# Reading the interface of a minibinder for a Gemella protein

The starting design is an 87-residue minibinder that lays its third and fourth helices against a mostly helical patch of its target, a ribosomal protein eL8/eL30/eS12/Gadd45 domain-containing protein from Gemella. All structures and binding changes here are computed predictions, not measurements.

Target sequence: MIKAYNLLGLMQRAGKLITGEDLITKNLKNNKIKLLVIAEDCGMNTKKKLTDKANFYNVQCIEFSTIENISIAIGRDNRVAVGITDDGFIKKFKQLLEEGGKQ

Starting design: MLRELLRRLRAARTVRERRRILRELRRRAVRKAREQRLSPERLRQARRVFDYIVRQLERQGTRLSGDDLAFMFLTFFELFFNLSDNQ

Predicted structure:
């Protein structure tokens, strides 16, 4: 999982992550977000809201890690979710999750 | 050439060895940026990502494995450059 956190840091520095519920909603709507990643410890109401929005705009949504670990990885505070805007990063991220087998 | 640099990076046992290989990686990145005529915005993004990877080595030292470091640089080159014709 260290590789997955390192990858999130790279995405943030490359300007390929969207965070914040309002910005996530906007960028789901305009199709910039290609994968939505939600912290596993996100509150149930917030998780449902974000998941429903992602589904409405045909954007895949997955659960990963925790609010704390995601926030540390990208250098932010209290980030319940991140939207990834780059297909190359998404491919590598999914490969890491499959190799890790954490589910 | 990139594959060889990354292989050496995975095998490097000291921060000093890693830093030497990092200088070679930086020269390669600059060369590819010129060859592929990256836009000013893309070049700024590439510089930010490269510098971030270097800062991770400086912060973590040998706690950052050679595999993790090589993974980050491979990802960097795949993101910003076409690798097929410039090996």

On binder helix 3, V49, Y52 and I53 cover target G9, L10, R13 and A14, while the binder's R42 and R55 sit near like charges, target K16 and R13. On helix 4, F71, M72, T75 and L79 meet target K3, N6, L10, F89, K92 and L96, and binder E78 forms a salt bridge with target K92. Every substitution below is in the binder.

## Mutant 1

Problem: How do Y52→Q and D68→E together affect the starting design?

Solution: The mutant is a poorer predicted binder. Y52 originally lies against target G9, L10 and R13, while D68 grazes target I2, K3 and N6. The mutant cannot be placed reliably. Losing the ring may matter, but neither substitution is tested alone.

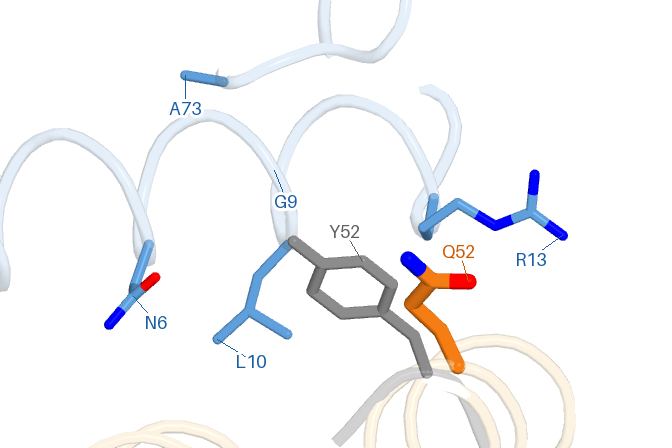
Y52→Q near target G9, L10 and R13, with the old side chain gray, the new one orange and target residues blue. Only one of the repeated predictions is pictured each time, with dashes for its possible hydrogen bonds; the text counts only contacts that most of the models share.

## Mutant 2

Problem: What follows from R48→S on helix 3?

Solution: Predicted binding is about the same, and R48 stays. Arginine hydrogen-bonds to the backbone of target R13, whereas serine only brushes that residue, suggesting the bond contributes little.

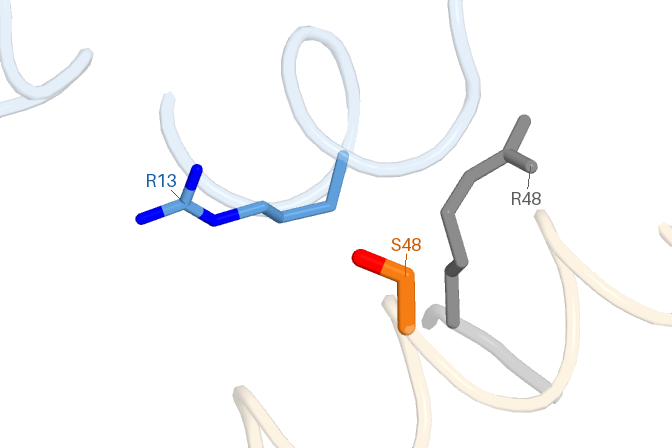
R48→S beside target R13.

## Mutant 3

Problem: How does V49→W on helix 3 fare?

Solution: It gives a far poorer predicted binder. Valine nestles against target R13 and A14; with tryptophan, no dependable pose emerges. The large indole ring probably cannot fit there.

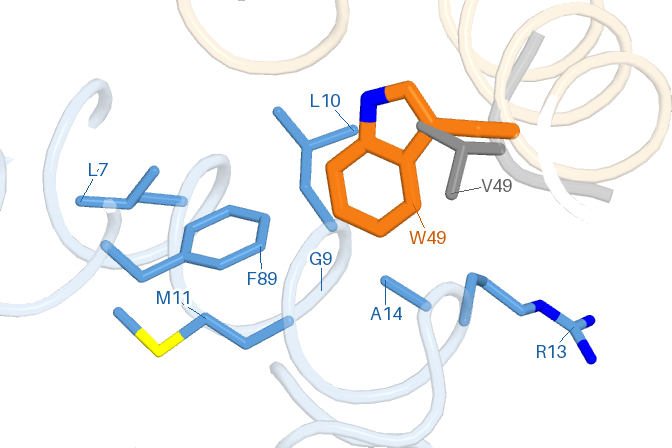
V49→W laid onto the earlier design's pose, near target L10, R13 and A14.

## Mutant 4

Problem: What does L79→I on helix 4 do?

Solution: This better predicted binder becomes the working design. Leucine contacts target F89, and isoleucine reaches target G88 as well. Branching nearer the backbone may suit the space that glycine leaves open.

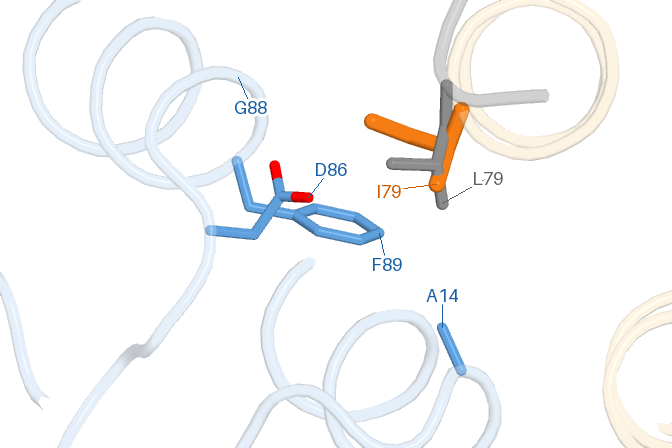
L79→I with target A14, D86, G88 and F89.

## Mutant 5

Problem: How does Y52→S compare with the working design?

Solution: Serine makes a poorer predicted binder. It keeps contact with target R13 but loses G9 and L10, and the binder shifts. It seems too short to cover this patch.

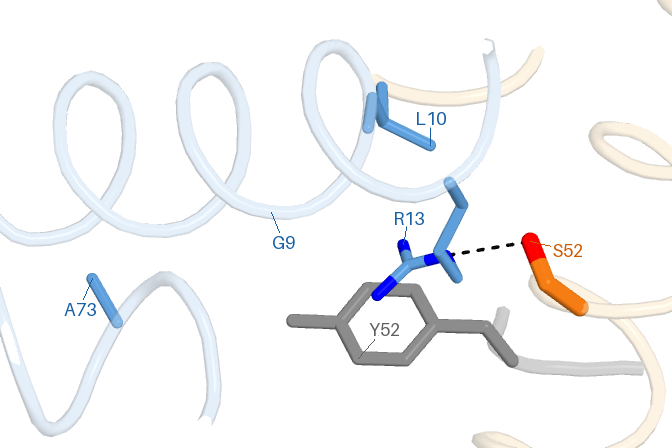
Y52→S with target G9, L10, R13 and A73.

## Mutant 6

Problem: What about Y52→E at the same position?

Solution: The prediction is essentially level, so Y52 remains. Glutamate gives up target G9 but still touches L10 and R13, whose positive charge may suit it. Binder R48, V49 and Q56 gain packing against target R13, L10 and N6 respectively, perhaps compensating, although binder T75 leaves target L10.

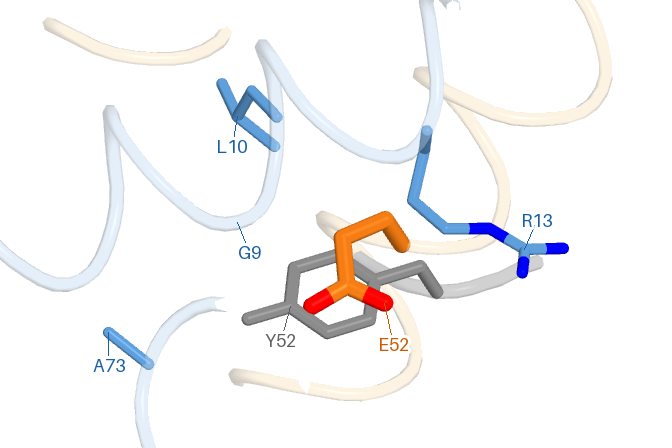
Y52→E with target G9, L10, R13 and A73.

## Mutant 7

Problem: What is the effect of F71→N on helix 4?

Solution: The result is a poorer predicted binder. Phenylalanine rests on target K3 and L96, while asparagine only skims K3. A small polar amide probably cannot replace the ring's nonpolar contact with leucine and the lysine's carbon chain.

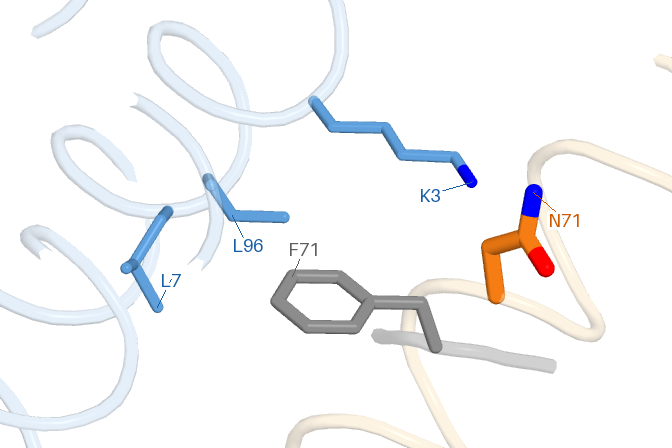
F71→N with target K3, L7 and L96.

## Mutant 8

Problem: How does the design respond to I53→M on helix 3?

Solution: It becomes a poorer predicted binder. Both side chains touch target L10, but binder T75 loses its own contact there. Longer, more flexible methionine may disturb the packing around that leucine.

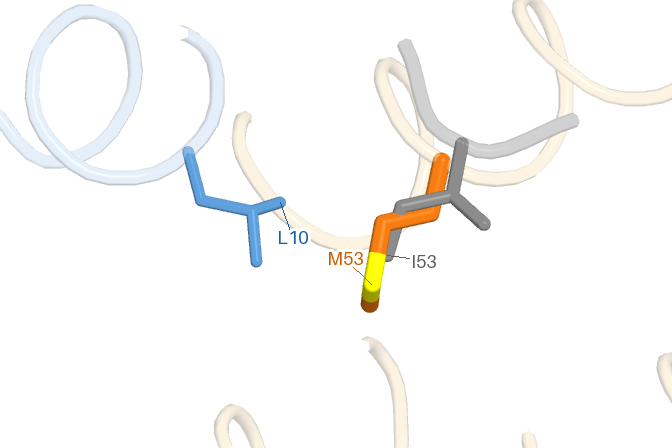
I53→M beside target L10.

## Mutant 9

Problem: What happens with R55→E on helix 3?

Solution: The mutant is a better predicted binder, and E55 is carried forward. Arginine sits near positively charged target R13. Glutamate makes no lasting contact in this structure, so relief of repulsion is a plausible cause. Elsewhere, binder D67 gains a salt bridge to target K3, and binder V49 loses contact with target R13.

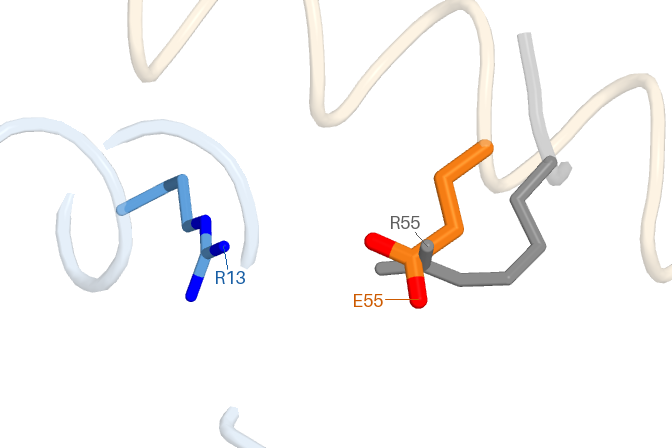
R55→E beside target R13.

## Mutant 10

Problem: How does Q45→E on helix 3 compare?

Solution: It yields a better predicted binder and joins the working design. Glutamine hardly meets target A14 and K16, whereas glutamate forms a salt bridge with K16, on a target loop. The similar shapes suggest that charge is what helps. Binder V49 also gains contact with target L10.

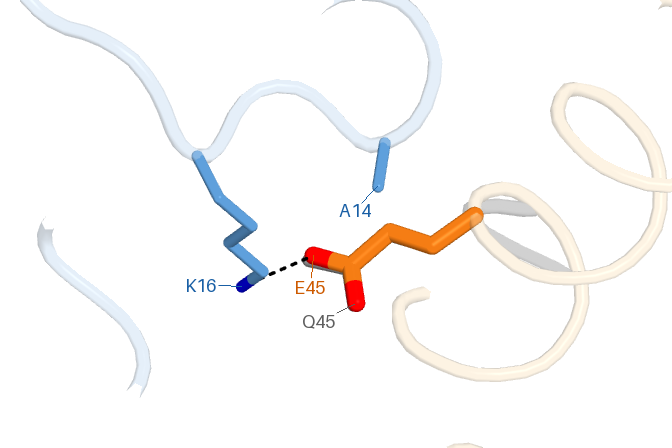
Q45→E with target A14 and K16.

## Mutant 11

Problem: What comes of E45→D?

Solution: Aspartate makes a far poorer predicted binder. The salt bridge to target K16 survives, but the one between binder D67 and target K3 disappears. A shorter side chain might strain the fit, though the contacts do not clearly explain so large a drop.

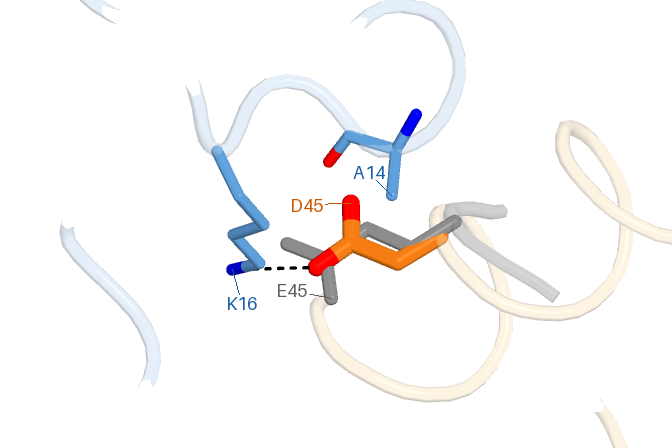
E45→D with target A14 and K16.

## Mutant 12

Problem: How do R42→N on helix 3 and F71→D on helix 4 fare together?

Solution: The pair gives a far poorer predicted binder. In the working design, R42 lies near target K16 and bridges to target D86, while F71 covers target K3, K92 and L96. The mutant has no trustworthy pose. Losing the ring probably hurts, as in mutant 7, but each substitution's share is unknown.

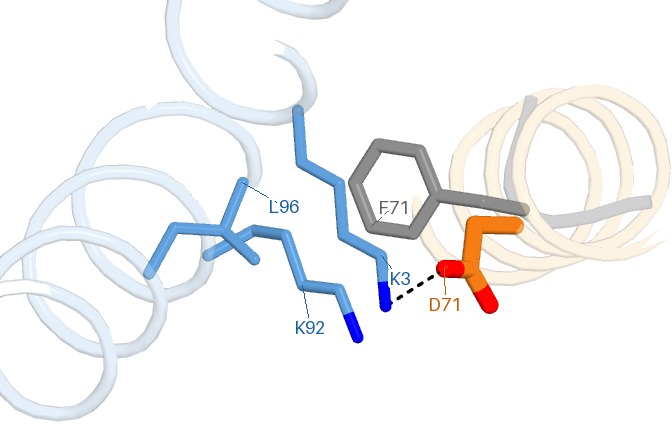
F71→D with target K3, K92 and L96.

## Mutant 13

Problem: What results from combining Y52→N with E55→Q?

Solution: This is a far poorer predicted binder. N52 touches target R13 but loses G9 and L10. E55, which in the current working design forms a salt bridge with target R13, gives way to a glutamine without a steady partner. Binder D67 also loses its bridge to target K3. Lost packing and lost charge pairing may both contribute.

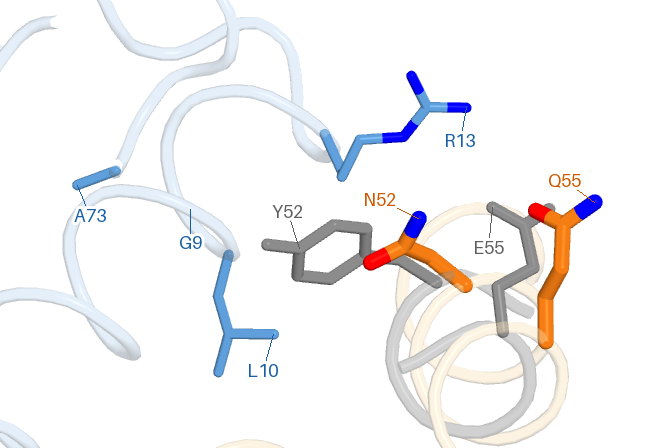
Y52→N and E55→Q with target G9, L10, R13 and A73.

## Mutant 14

Problem: What do F73→V on helix 4 and N82→G in a loop do together?

Solution: They produce a better predicted binder, and both are kept. Neither position steadily touches the target before or after, so the contacts do not explain the gain, and neither substitution can be credited alone.

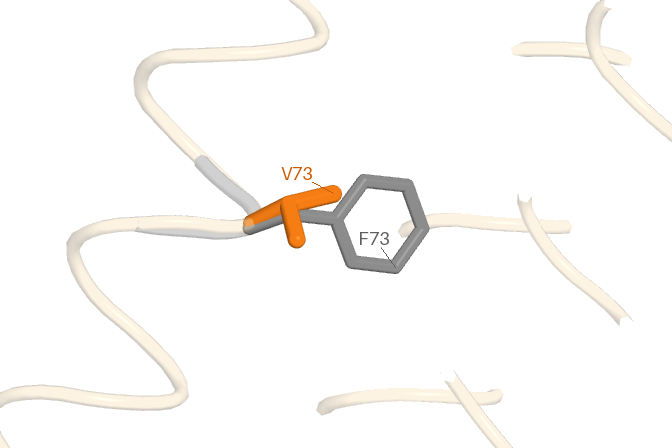
F73→V, with no target residue near enough to draw.

## Mutant 15

Problem: How does E45→Q affect the working design?

Solution: Restoring glutamine makes a poorer predicted binder. It leans on target A14 instead of pairing with K16. Binder T75 gains contact with target K92, but binder V49 loses target L10, and binder E55 loses its bridge to target R13. As in mutant 10, glutamate's charge appears useful.

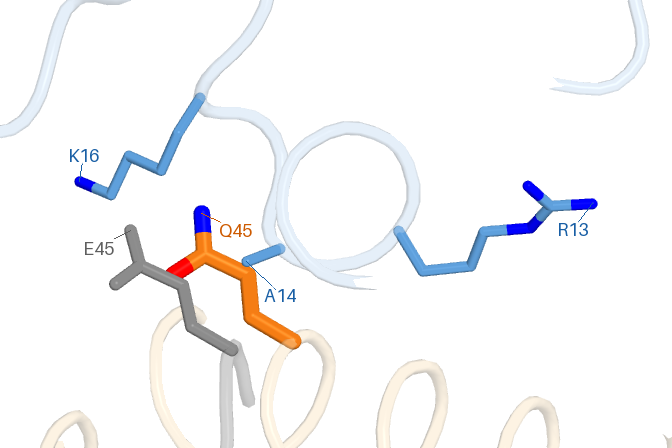
E45→Q with target R13, A14 and K16.

## Mutant 16

Problem: What is the outcome of Y52→I?

Solution: A poorer predicted binder results. Isoleucine keeps target L10 and R13 and trades G9 for A14 as the pose moves. Binder V49, I53 and E55 lose their respective contacts with target A14, L10 and R13. Binder Q56 gains a hydrogen bond to target R13, but binder E45 and R59 approach like charges, target D86 and R13. Nonpolar character alone seems insufficient here.

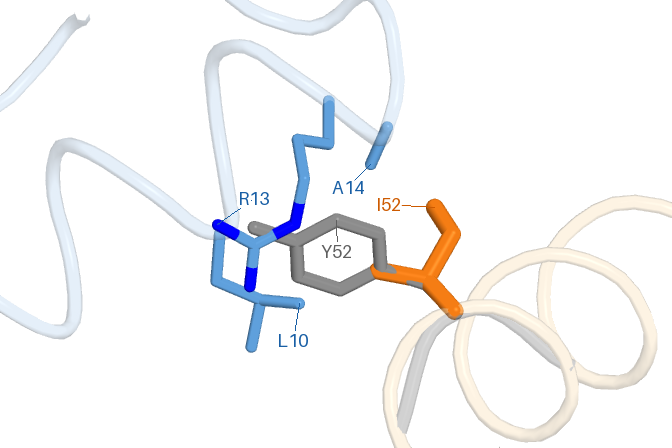
Y52→I with target L10, R13 and A14, the old binder laid onto the new pose.

## Mutant 17

Problem: How do E45→R and V49→D perform together?

Solution: They make a far poorer predicted binder. Beforehand, E45 pairs with target K16 and V49 sits against target L10 and A14; afterward, the binder's placement is uncertain. Arginine may repel the lysine, and aspartate may be costly to bury, but their effects cannot be separated.

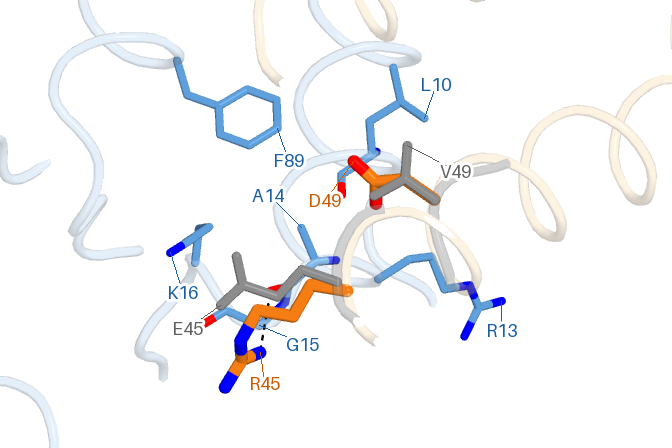
V49→D and E45→R near target L10, A14 and K16.

## Mutant 18

Problem: What does M72→A on helix 4 change?

Solution: The mutant is a far poorer predicted binder. Methionine spans target N6 and L10, while alanine scarcely reaches L10. Binder D67 and D68 also lose their salt bridges to target K3, suggesting that methionine helps seat this part of the helix.

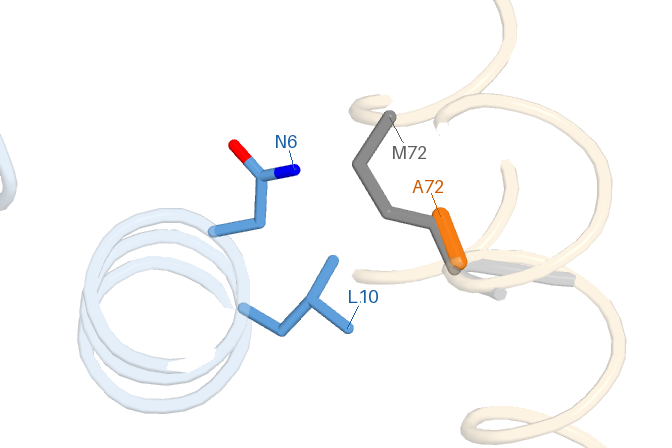
M72→A with target N6 and L10.

## The final design

The best design overall is mutant 14, carrying Q45→E, R55→E, F73→V, L79→I and N82→G. It is a far better predicted binder than the start, with a confidently modelled interface.

Final sequence: MLRELLRRLRAARTVRERRRILRELRRRAVRKAREQRLSPERLREARRVFDYIVEQLERQGTRLSGDDLAFMVLTFFEIFFGLSDNQ

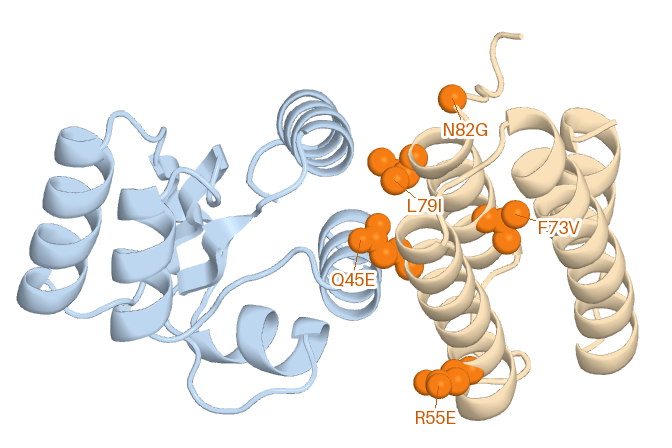
The final complex, with the target pale blue, the binder pale orange and side chains that differ from the start as orange spheres.

## What this target wants

The predictions favor closely fitted nonpolar side chains around target L10: compact valine at binder position 49, isoleucine at 53 and long methionine at 72. At binder position 52, tyrosine and glutamate fare similarly, and both reach target L10 and R13 without moving the pose. Along helix 4, phenylalanine at 71 suits target K3, K92 and L96, and isoleucine at 79 suits target G88 and F89.

Around this core, the predictions favor acidic residues facing the target's positive charges. Binder E45 pairs with target K16, binder E55 with target R13, binder D67 and D68 with target K3, and binder E78 with target K92. Length appears to matter too, since aspartate cannot stand in for glutamate at 45.

In the binder, the predictions argue against great bulk at 49, serine or isoleucine at 52, methionine at 53, positive charge at 55, and smaller replacements such as asparagine at 71 or alanine at 72.